# Side-chain chemistry at a minibinder interface with a tautomerase-like domain

A surface that mixes exposed aromatic rings, long basic side chains and open backbone poses a chemical problem: a binder must cover the nonpolar parts while giving partners to the polar groups it shields from water. Such a surface, built from strands and loops, was the site studied on a tautomerase cis-CaaD-like domain-containing protein from unclassified Caudoviricetes. All structures and outcomes described here were computed, and none was measured.

Target sequence, possibly one domain of the protein: MAKFHVALVRVPFSNVASPPVYDFEPIAQEIINTATSSLSTIFPSDDNQYWVVTPIDGDGWASLGAYAASGTPPAPTPALEKGWPVFTGLDRAWKAPKRRRLGITAV

Starting 85-residue minibinder: SEMMKRRIKELLTDKVSEKDVDRLISLIQKGKDPKADKEIARLVRKIYSGFGYSKAELDEAVELPKEDLMEMMKHLKEMLKELNQ

This is the structural model for those sequences.
């Protein structure tokens, strides 16, 4: 079992600095606690949002599901070595495509 | 873990080309060139296949708005640079 803090944050329009500066509070957040794979319950409803993933007590893989061109978006299929690796105690952020959930797989 | 970091380097350096990422960014930045759309789609499929996505997920990735793709590729480029340090 490993815990992952997962958040959706907004980046100010004029922020071009590296790394990006996020808004003060996340739009949404949750703890994903899993021994294998899980999907976030939150997802972006708007443009200009980023996922921020911080593993708390274990490493993992973060993957983004595809947005369906029509119909219901397919669920992401999280798996080891799919997407981006995330490391305990280090946050990592990506642009969050609208209406896609985040998949987490614990190592 | 050092094992996981070593695995990341193997995955990214063997399967995801920084040249492909650079080319995709360049094509999107040109803007209104419909002749580039086919090459953009090809590069998106190639880059995302290196991250273990299924064919259905690749088909959806080519439908991402170009603005989103641009930001995702810029972030990927930063991550690739981090790995080279």
């Amino acid at each position: 079992m490993a815990k992952f803090h997962v958040a959706l944050v907004r980046v100010p329009f004029s922020n071009v600095a590296s790394p990006p500066v996020y808004d003060f509070e996340p739009i949404a957040q949750e703890i994903i606690n899993t021994a294998t794979s899980s999907l976030s319950t939150i997802f972006p409803s708007d443009d200009n949002q980023y996922w921020v993933v911080t593993p708390i007590d274990g490493d993992g893989w973060a993957s983004l599901g595809a947005y369906a061109a029509s119909g219901t978006p397919p669920a992401p299929t999280p798996a080891l070595e799919k997407g981006w690796p995330v490391f305990t105690g280090l946050d990592r952020a990506w642009k969050a495509p609208k209406r896609r959930r985040l998949g987490i797989t614990a190592v | 873990s050092e094992m996981m970091k070593r695995r990341i380097k193997e995955l990214l350096t063997d399967k995801v080309s920084e040249k492909d990422v650079d080319r995709l960014i360049s094509l999107i930045q040109k803007g209104k060139d419909p002749k580039a759309d086919k090459e953009i789609a090809r590069l998106v499929r190639k880059i995302y296949s290196g991250f273990g996505y299924s064919k259905a997920e690749l088909d959806e990735a080519v439908e991402l708005p170009k603005e989103d793709l641009m930001e995702m590729m810029k972030h990927l480029k930063e991550m690739l640079k981090e790995l080279n340090q």

Each mutant was made from the running best, initially the starting design, and compared with it. Mutated residues always belong to the binder.

## Contacts around the target's K82 and W84

The first mutant combined E57→Y in helix 4 with M79→L in helix 5. E57 had formed a salt bridge with the target's K82, while M79 lay against the target's W84 and R92. The pair was predicted to weaken binding, and no reliable pose emerged. Tyrosine cannot replace the negative charge, but the branched leucine may also have contributed.

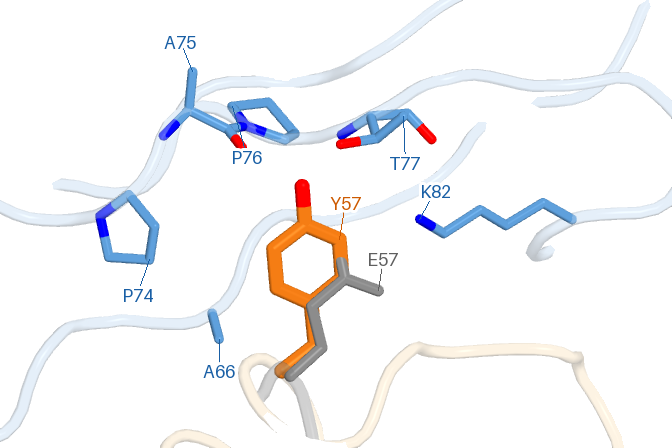
E57→Y overlaid on the earlier pose near the target's T77 and K82, with the old side chain gray, the new one orange and target residues blue. Each close-up shows one of several predicted models, with close polar atoms joined by dashes; the discussion ignores those that don't recur across predictions.

In helix 3, F51→G removed a ring that rested on the target's G83 and W84, at a residue also joined to G83 by a hydrogen bond between backbones. The predicted effect was negative, leaving the binder's placement uncertain. Glycine can still make that bond, so lost packing or a looser helix was the likelier cause.

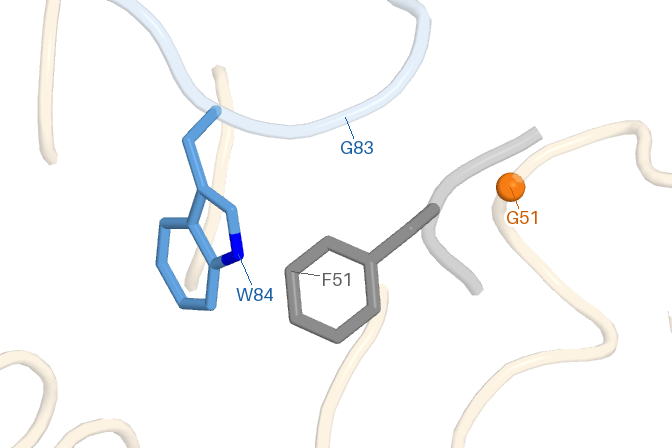
F51→G overlaid on the earlier pose, beside the target's G83 and W84.

E57→M was paired with L64→Q, changing both the partner of the target's K82 and a loop leucine that touched the target's R100. The modelled interaction got weaker and had no dependable geometry. Either the missing charge or the more polar loop residue could have been responsible.

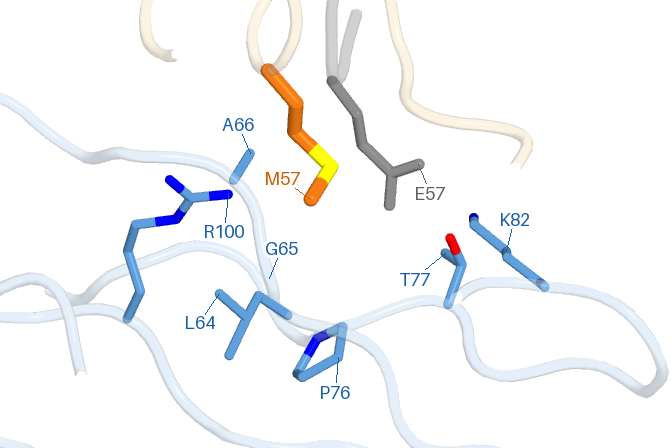
E57→M with the target's A66, T77, K82 and R100.

H75, in helix 5, contacted the target's A93 and W94 and hydrogen-bonded to the A93 backbone. H75→I was predicted to destabilize the complex, and the mutant could not be placed with confidence. Isoleucine has no side-chain donor or acceptor, which suggested that nonpolar bulk was not enough beside this backbone.

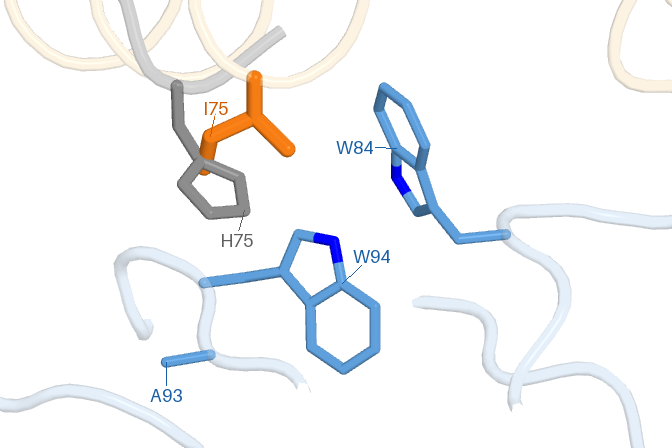
H75→I beside the target's W84, A93 and W94.

Y53→F removed only a hydroxyl. This loop tyrosine sat against the target's S63, K82 and G83 and formed a hydrogen bond with the backbone of the target's L64. Binding was predicted to weaken, with no trustworthy pose remaining. The hydroxyl probably anchored the ring while satisfying a backbone group that the ring screened from water.

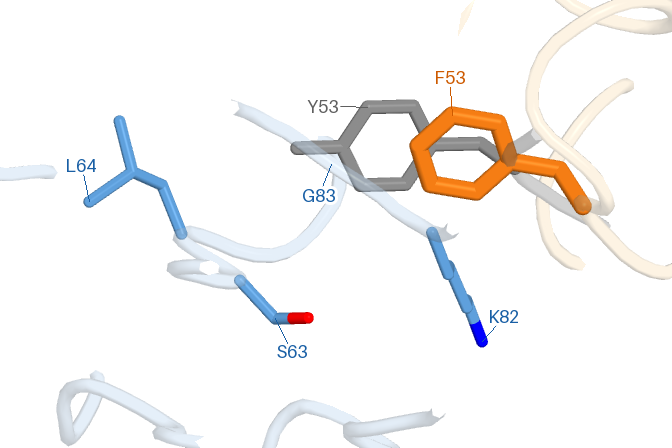
Y53→F among the target's S63, L64, K82 and G83.

F51→P and E82→V together altered the residue bound to the target's G83 and W84 and a helix 5 glutamate paired with the target's R92. The predicted effect was negative, and the arrangement of the chains was unresolved. Proline lacks an amide hydrogen and strains helices, and valine cannot form a salt bridge, so either could have done harm.

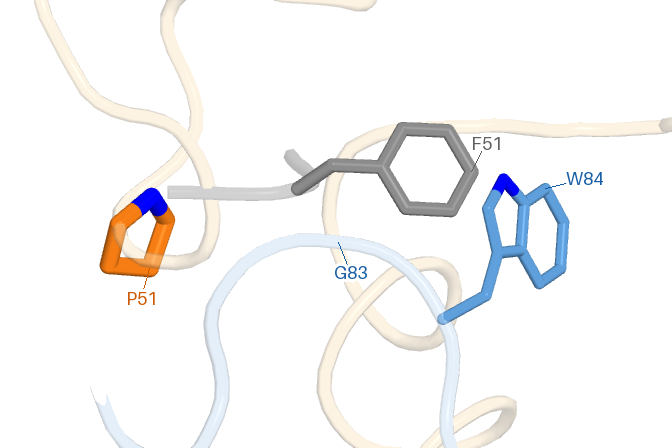
F51→P overlaid on the earlier pose, next to the target's G83 and W84.

## Helices 1 and 5 along the aromatic surface

The next mutant carried K15→R and H75→N. K15, in helix 1, had no persistent target contact, whereas H75 engaged the target's A93 and W94. This combination was predicted to strengthen binding greatly and became the running best.

N75 stayed against W94 but hydrogen-bonded to the target's K95 backbone instead of A93, and R15 found no steady partner. The binder's M79 gained contact with the target's P85, while its L12 and F51 lost contact with W84. A compact, neutral amide plausibly suited the backbone at this spot, although the two mutations were not tested separately.

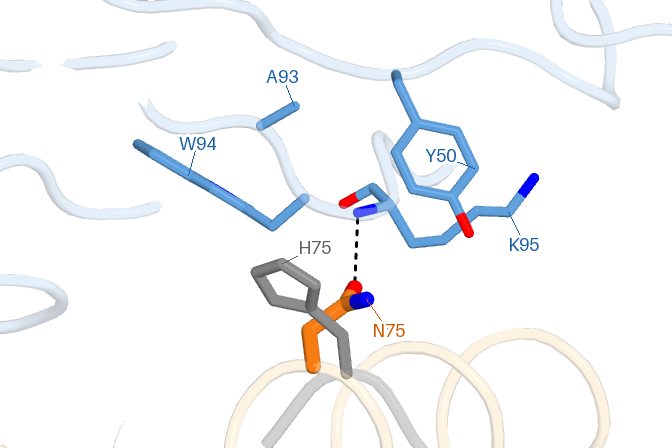
H75→N with the target's Y50, A93, W94 and K95.

L12→F enlarged a helix 1 residue that by then made no lasting contact with the target. The modelled interaction got stronger, and the mutation was carried forward. F12 reached the target's W61, W84 and P85, probably because a broad ring could span a nonpolar patch that leucine covered poorly.

The binder's K5 and K9 also gained contacts with the target's D59 and F87, respectively, and R15 hydrogen-bonded to the target's E81 backbone. Packing of F51 against G83 and of M79 against P85 was lost.

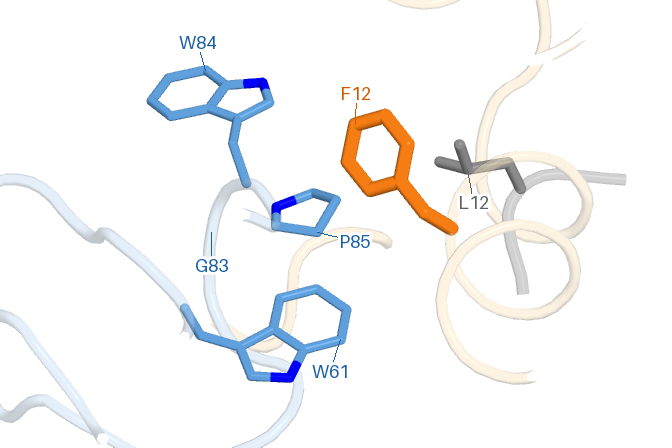
L12→F against the target's W61, G83, W84 and P85.

E57→A was then combined with M79→E. E57 now bonded to the target's T77 backbone as well as K82, and M79 still covered the target's W84 and R92. The complex was predicted to be strongly destabilized, and no credible pose was found. Losing a salt bridge and placing a carboxylate beside a tryptophan were both plausible costs.

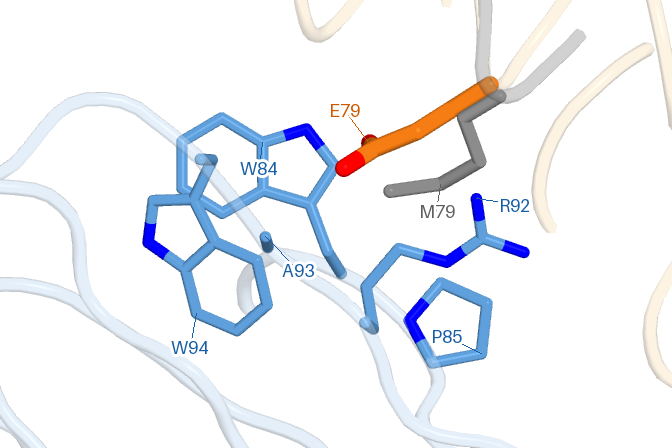
M79→E overlaid on the earlier pose, near the target's W84, P85 and R92.

F12→L and N75→E replaced the ring on the target's W61, W84 and P85 and the amide that touched the target's W94 and now hydrogen-bonded to both Y50 and the K95 backbone. The predicted effect was strongly negative.

L12 made no stable contact. E75 remained against W94 and formed a salt bridge with the target's R92, but lost both hydrogen bonds, and contacts shifted along helix 1 and at F51 and E57. The new ion pair evidently did not offset the combined losses.

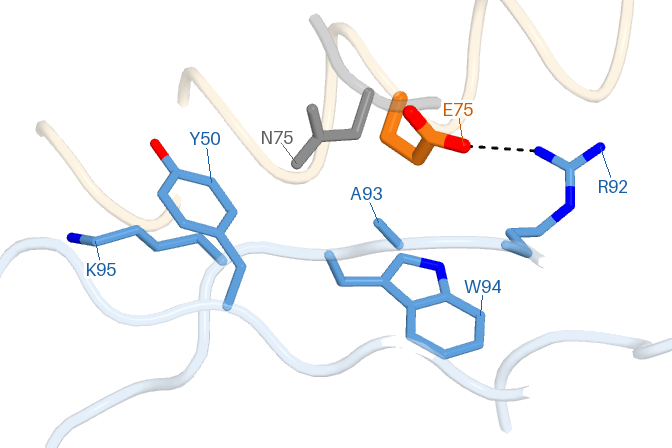
N75→E with the target's Y50, R92, W94 and K95.

## The loops and flanks of the interface

Y53→F was tried again in this background, where the tyrosine still touched the target's S63, K82 and G83 and bonded to the target's L64 backbone. The modelled interaction got much weaker, again without a reliable pose. Gains elsewhere had apparently not made the hydroxyl dispensable.

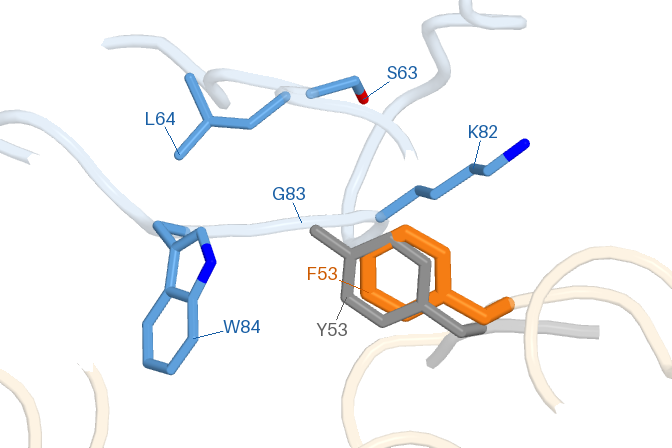
Y53→F with the target's S63, L64, K82, G83 and W84.

G52→E and L64→F changed two loop residues, a glycine that only grazed the target's K82 and a leucine resting on the target's P97 and R100. Together they were predicted to weaken binding sharply, and the pose became uncertain. The loop may have needed backbone angles accessible to glycine, or the phenyl ring may have been too bulky.

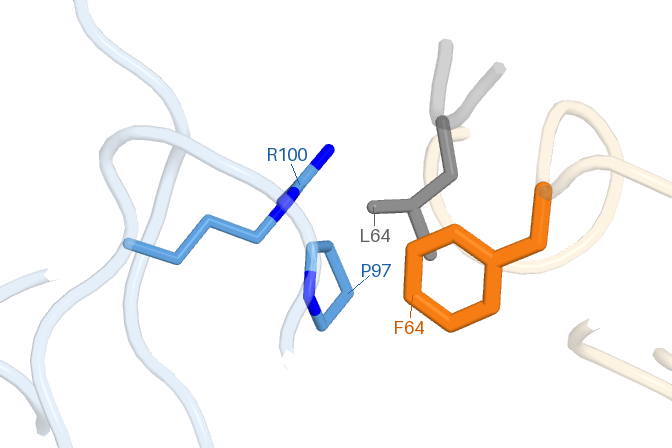
L64→F beside the target's P97 and R100.

M4→A in helix 1 accompanied E78→K in helix 5. M4 had touched the target's V107, and E78 had hydrogen-bonded to the target's S18. The predicted effect was large and negative.

A4 had no consistent contact, and K78 lay against the target's P19 without the hydrogen bond. The binder's E57 and L64 also lost their contacts with T77 and R100, respectively. Reduced packing or added positive charge facing a site rich in lysine and arginine could have explained the result.

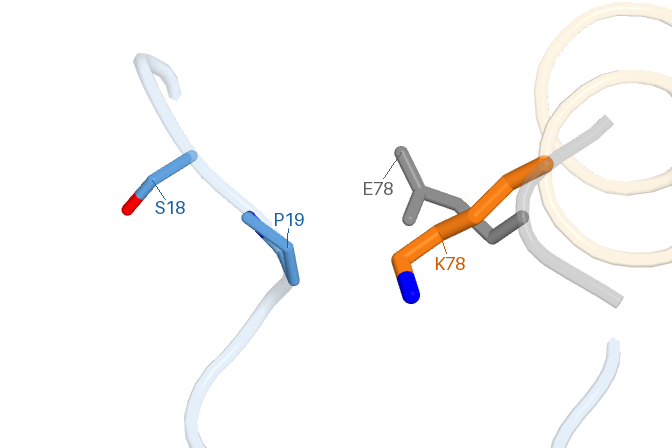
E78→K near the target's S18 and P19.

K9→I and E60→D altered a helix 1 lysine lying on the target's F87 and a helix 4 glutamate lying on the target's A66. The pair was predicted to stabilize the complex and became the running best.

Both contacts persisted. D60 added a hydrogen bond to the target's Y67 backbone and engaged the target's R100 through both a salt bridge and its own backbone. E57 switched from the backbone of T77 to its side chain, and K5 left D59. The shorter acid may have positioned its carboxylate better, while isoleucine offered F87 a wholly nonpolar neighbor, but their contributions could not be separated.

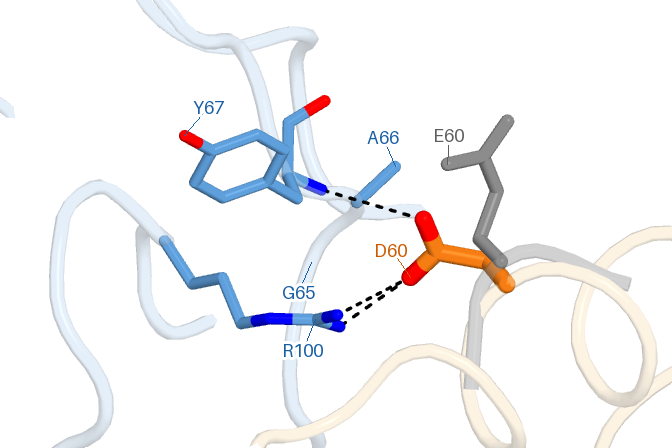
E60→D with the target's G65, A66, Y67 and R100.

## Side chains beside the target's W84

F51→Y added a hydroxyl to a residue that was again touching the target's W84 and retained its backbone bond to G83. The modelled interaction got weaker. The backbone bond survived, but the W84 contact did not, suggesting that the longer, more polar side chain fitted less well.

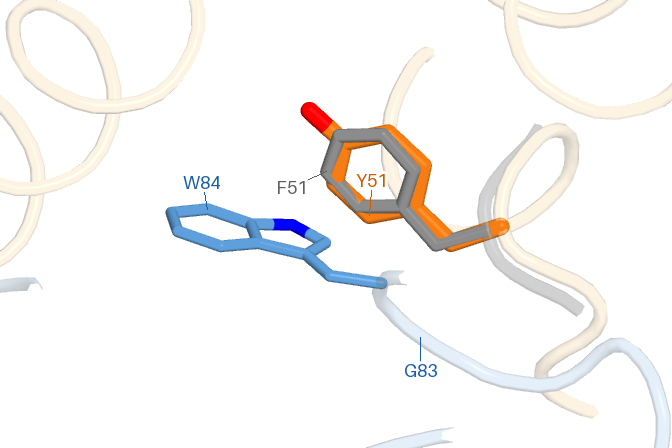
F51→Y beside the target's G83 and W84.

R15→M and M79→L replaced the arginine bonded to the target's E81 backbone and the methionine on the target's W84 and R92. This mutant was predicted to destabilize the complex. M15 exchanged the hydrogen bond for contact with the target's W61, L79 kept both neighbors, and the binder's D68 gained packing against the target's K95. The lost bond was the most visible cost, though a poorer fit of leucine remained possible.

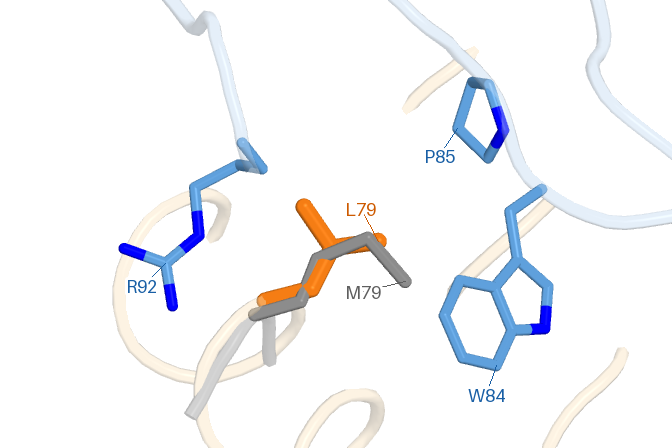
M79→L with the target's W84, P85 and R92.

M79→K, made alone, put a positive charge in the residue covering the target's W84 and R92. It was predicted to weaken binding. K79 touched W84 and P85 and hydrogen-bonded to the P85 backbone, but lost R92. Repulsion from the arginine, or the cost of partly burying an amine, probably outweighed the new bond.

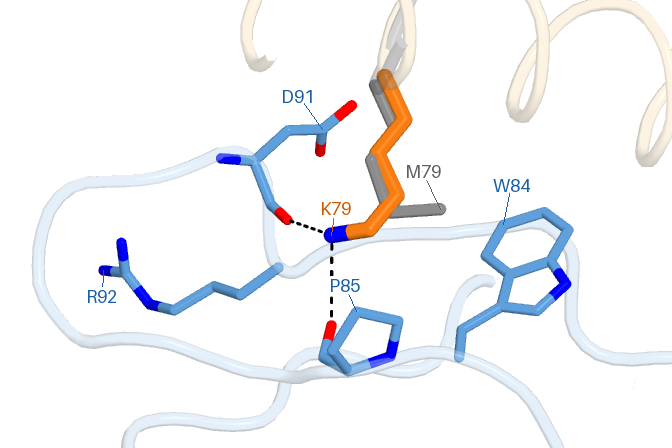
M79→K with the target's W84, P85, D91 and R92.

## What the target asks of a binder

The best design overall carried K9→I, L12→F, K15→R, E60→D and H75→N. Its interface was modelled with confidence, and it was predicted to bind far more strongly than the starting design.

Final sequence: SEMMKRRIIELFTDRVSEKDVDRLISLIQKGKDPKADKEIARLVRKIYSGFGYSKAELDDAVELPKEDLMEMMKNLKEMLKELNQ

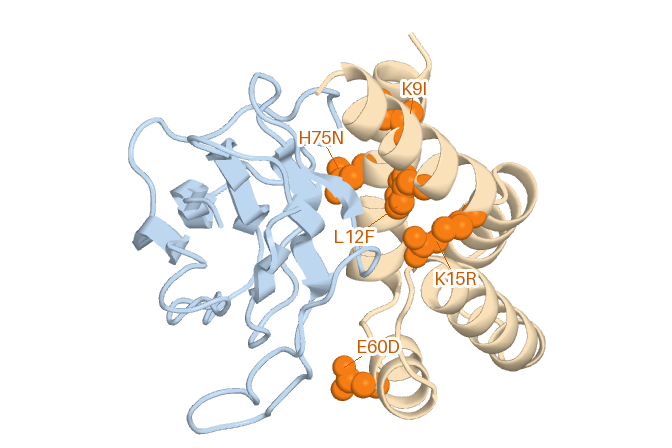
The final complex, with the target pale blue, the binder pale orange and side chains differing from the start as orange spheres.

The predictions favored nonpolar cover for the target's W61, W84, P85 and F87. The clearest support was for phenylalanine at binder positions 12 and 51 and methionine at 79, with I8, I9 and L76 extending the covered surface.

Around this patch, they favored hydrogen bonds to exposed target backbone, above all from the Y53 hydroxyl to the target's L64. A small neutral amide at 75 served the target's Y50 and K95, and arginine at 15 reached the target's E81. Acids at binder positions 57, 60, 68 and 82 met the target's K82, R100, K95 and R92, respectively. Support for N75, R15, I9 and the acids came from paired mutations or contacts alone and was less direct.

The predictions argued against removing the hydroxyl at 53, adding one at 51, deleting the ring at 51, or placing isoleucine at 75 or lysine at 79. With less certainty, they also disfavored neutralizing E57, replacing G52 or the binder's L64, and shortening M4 while reversing the charge at 78.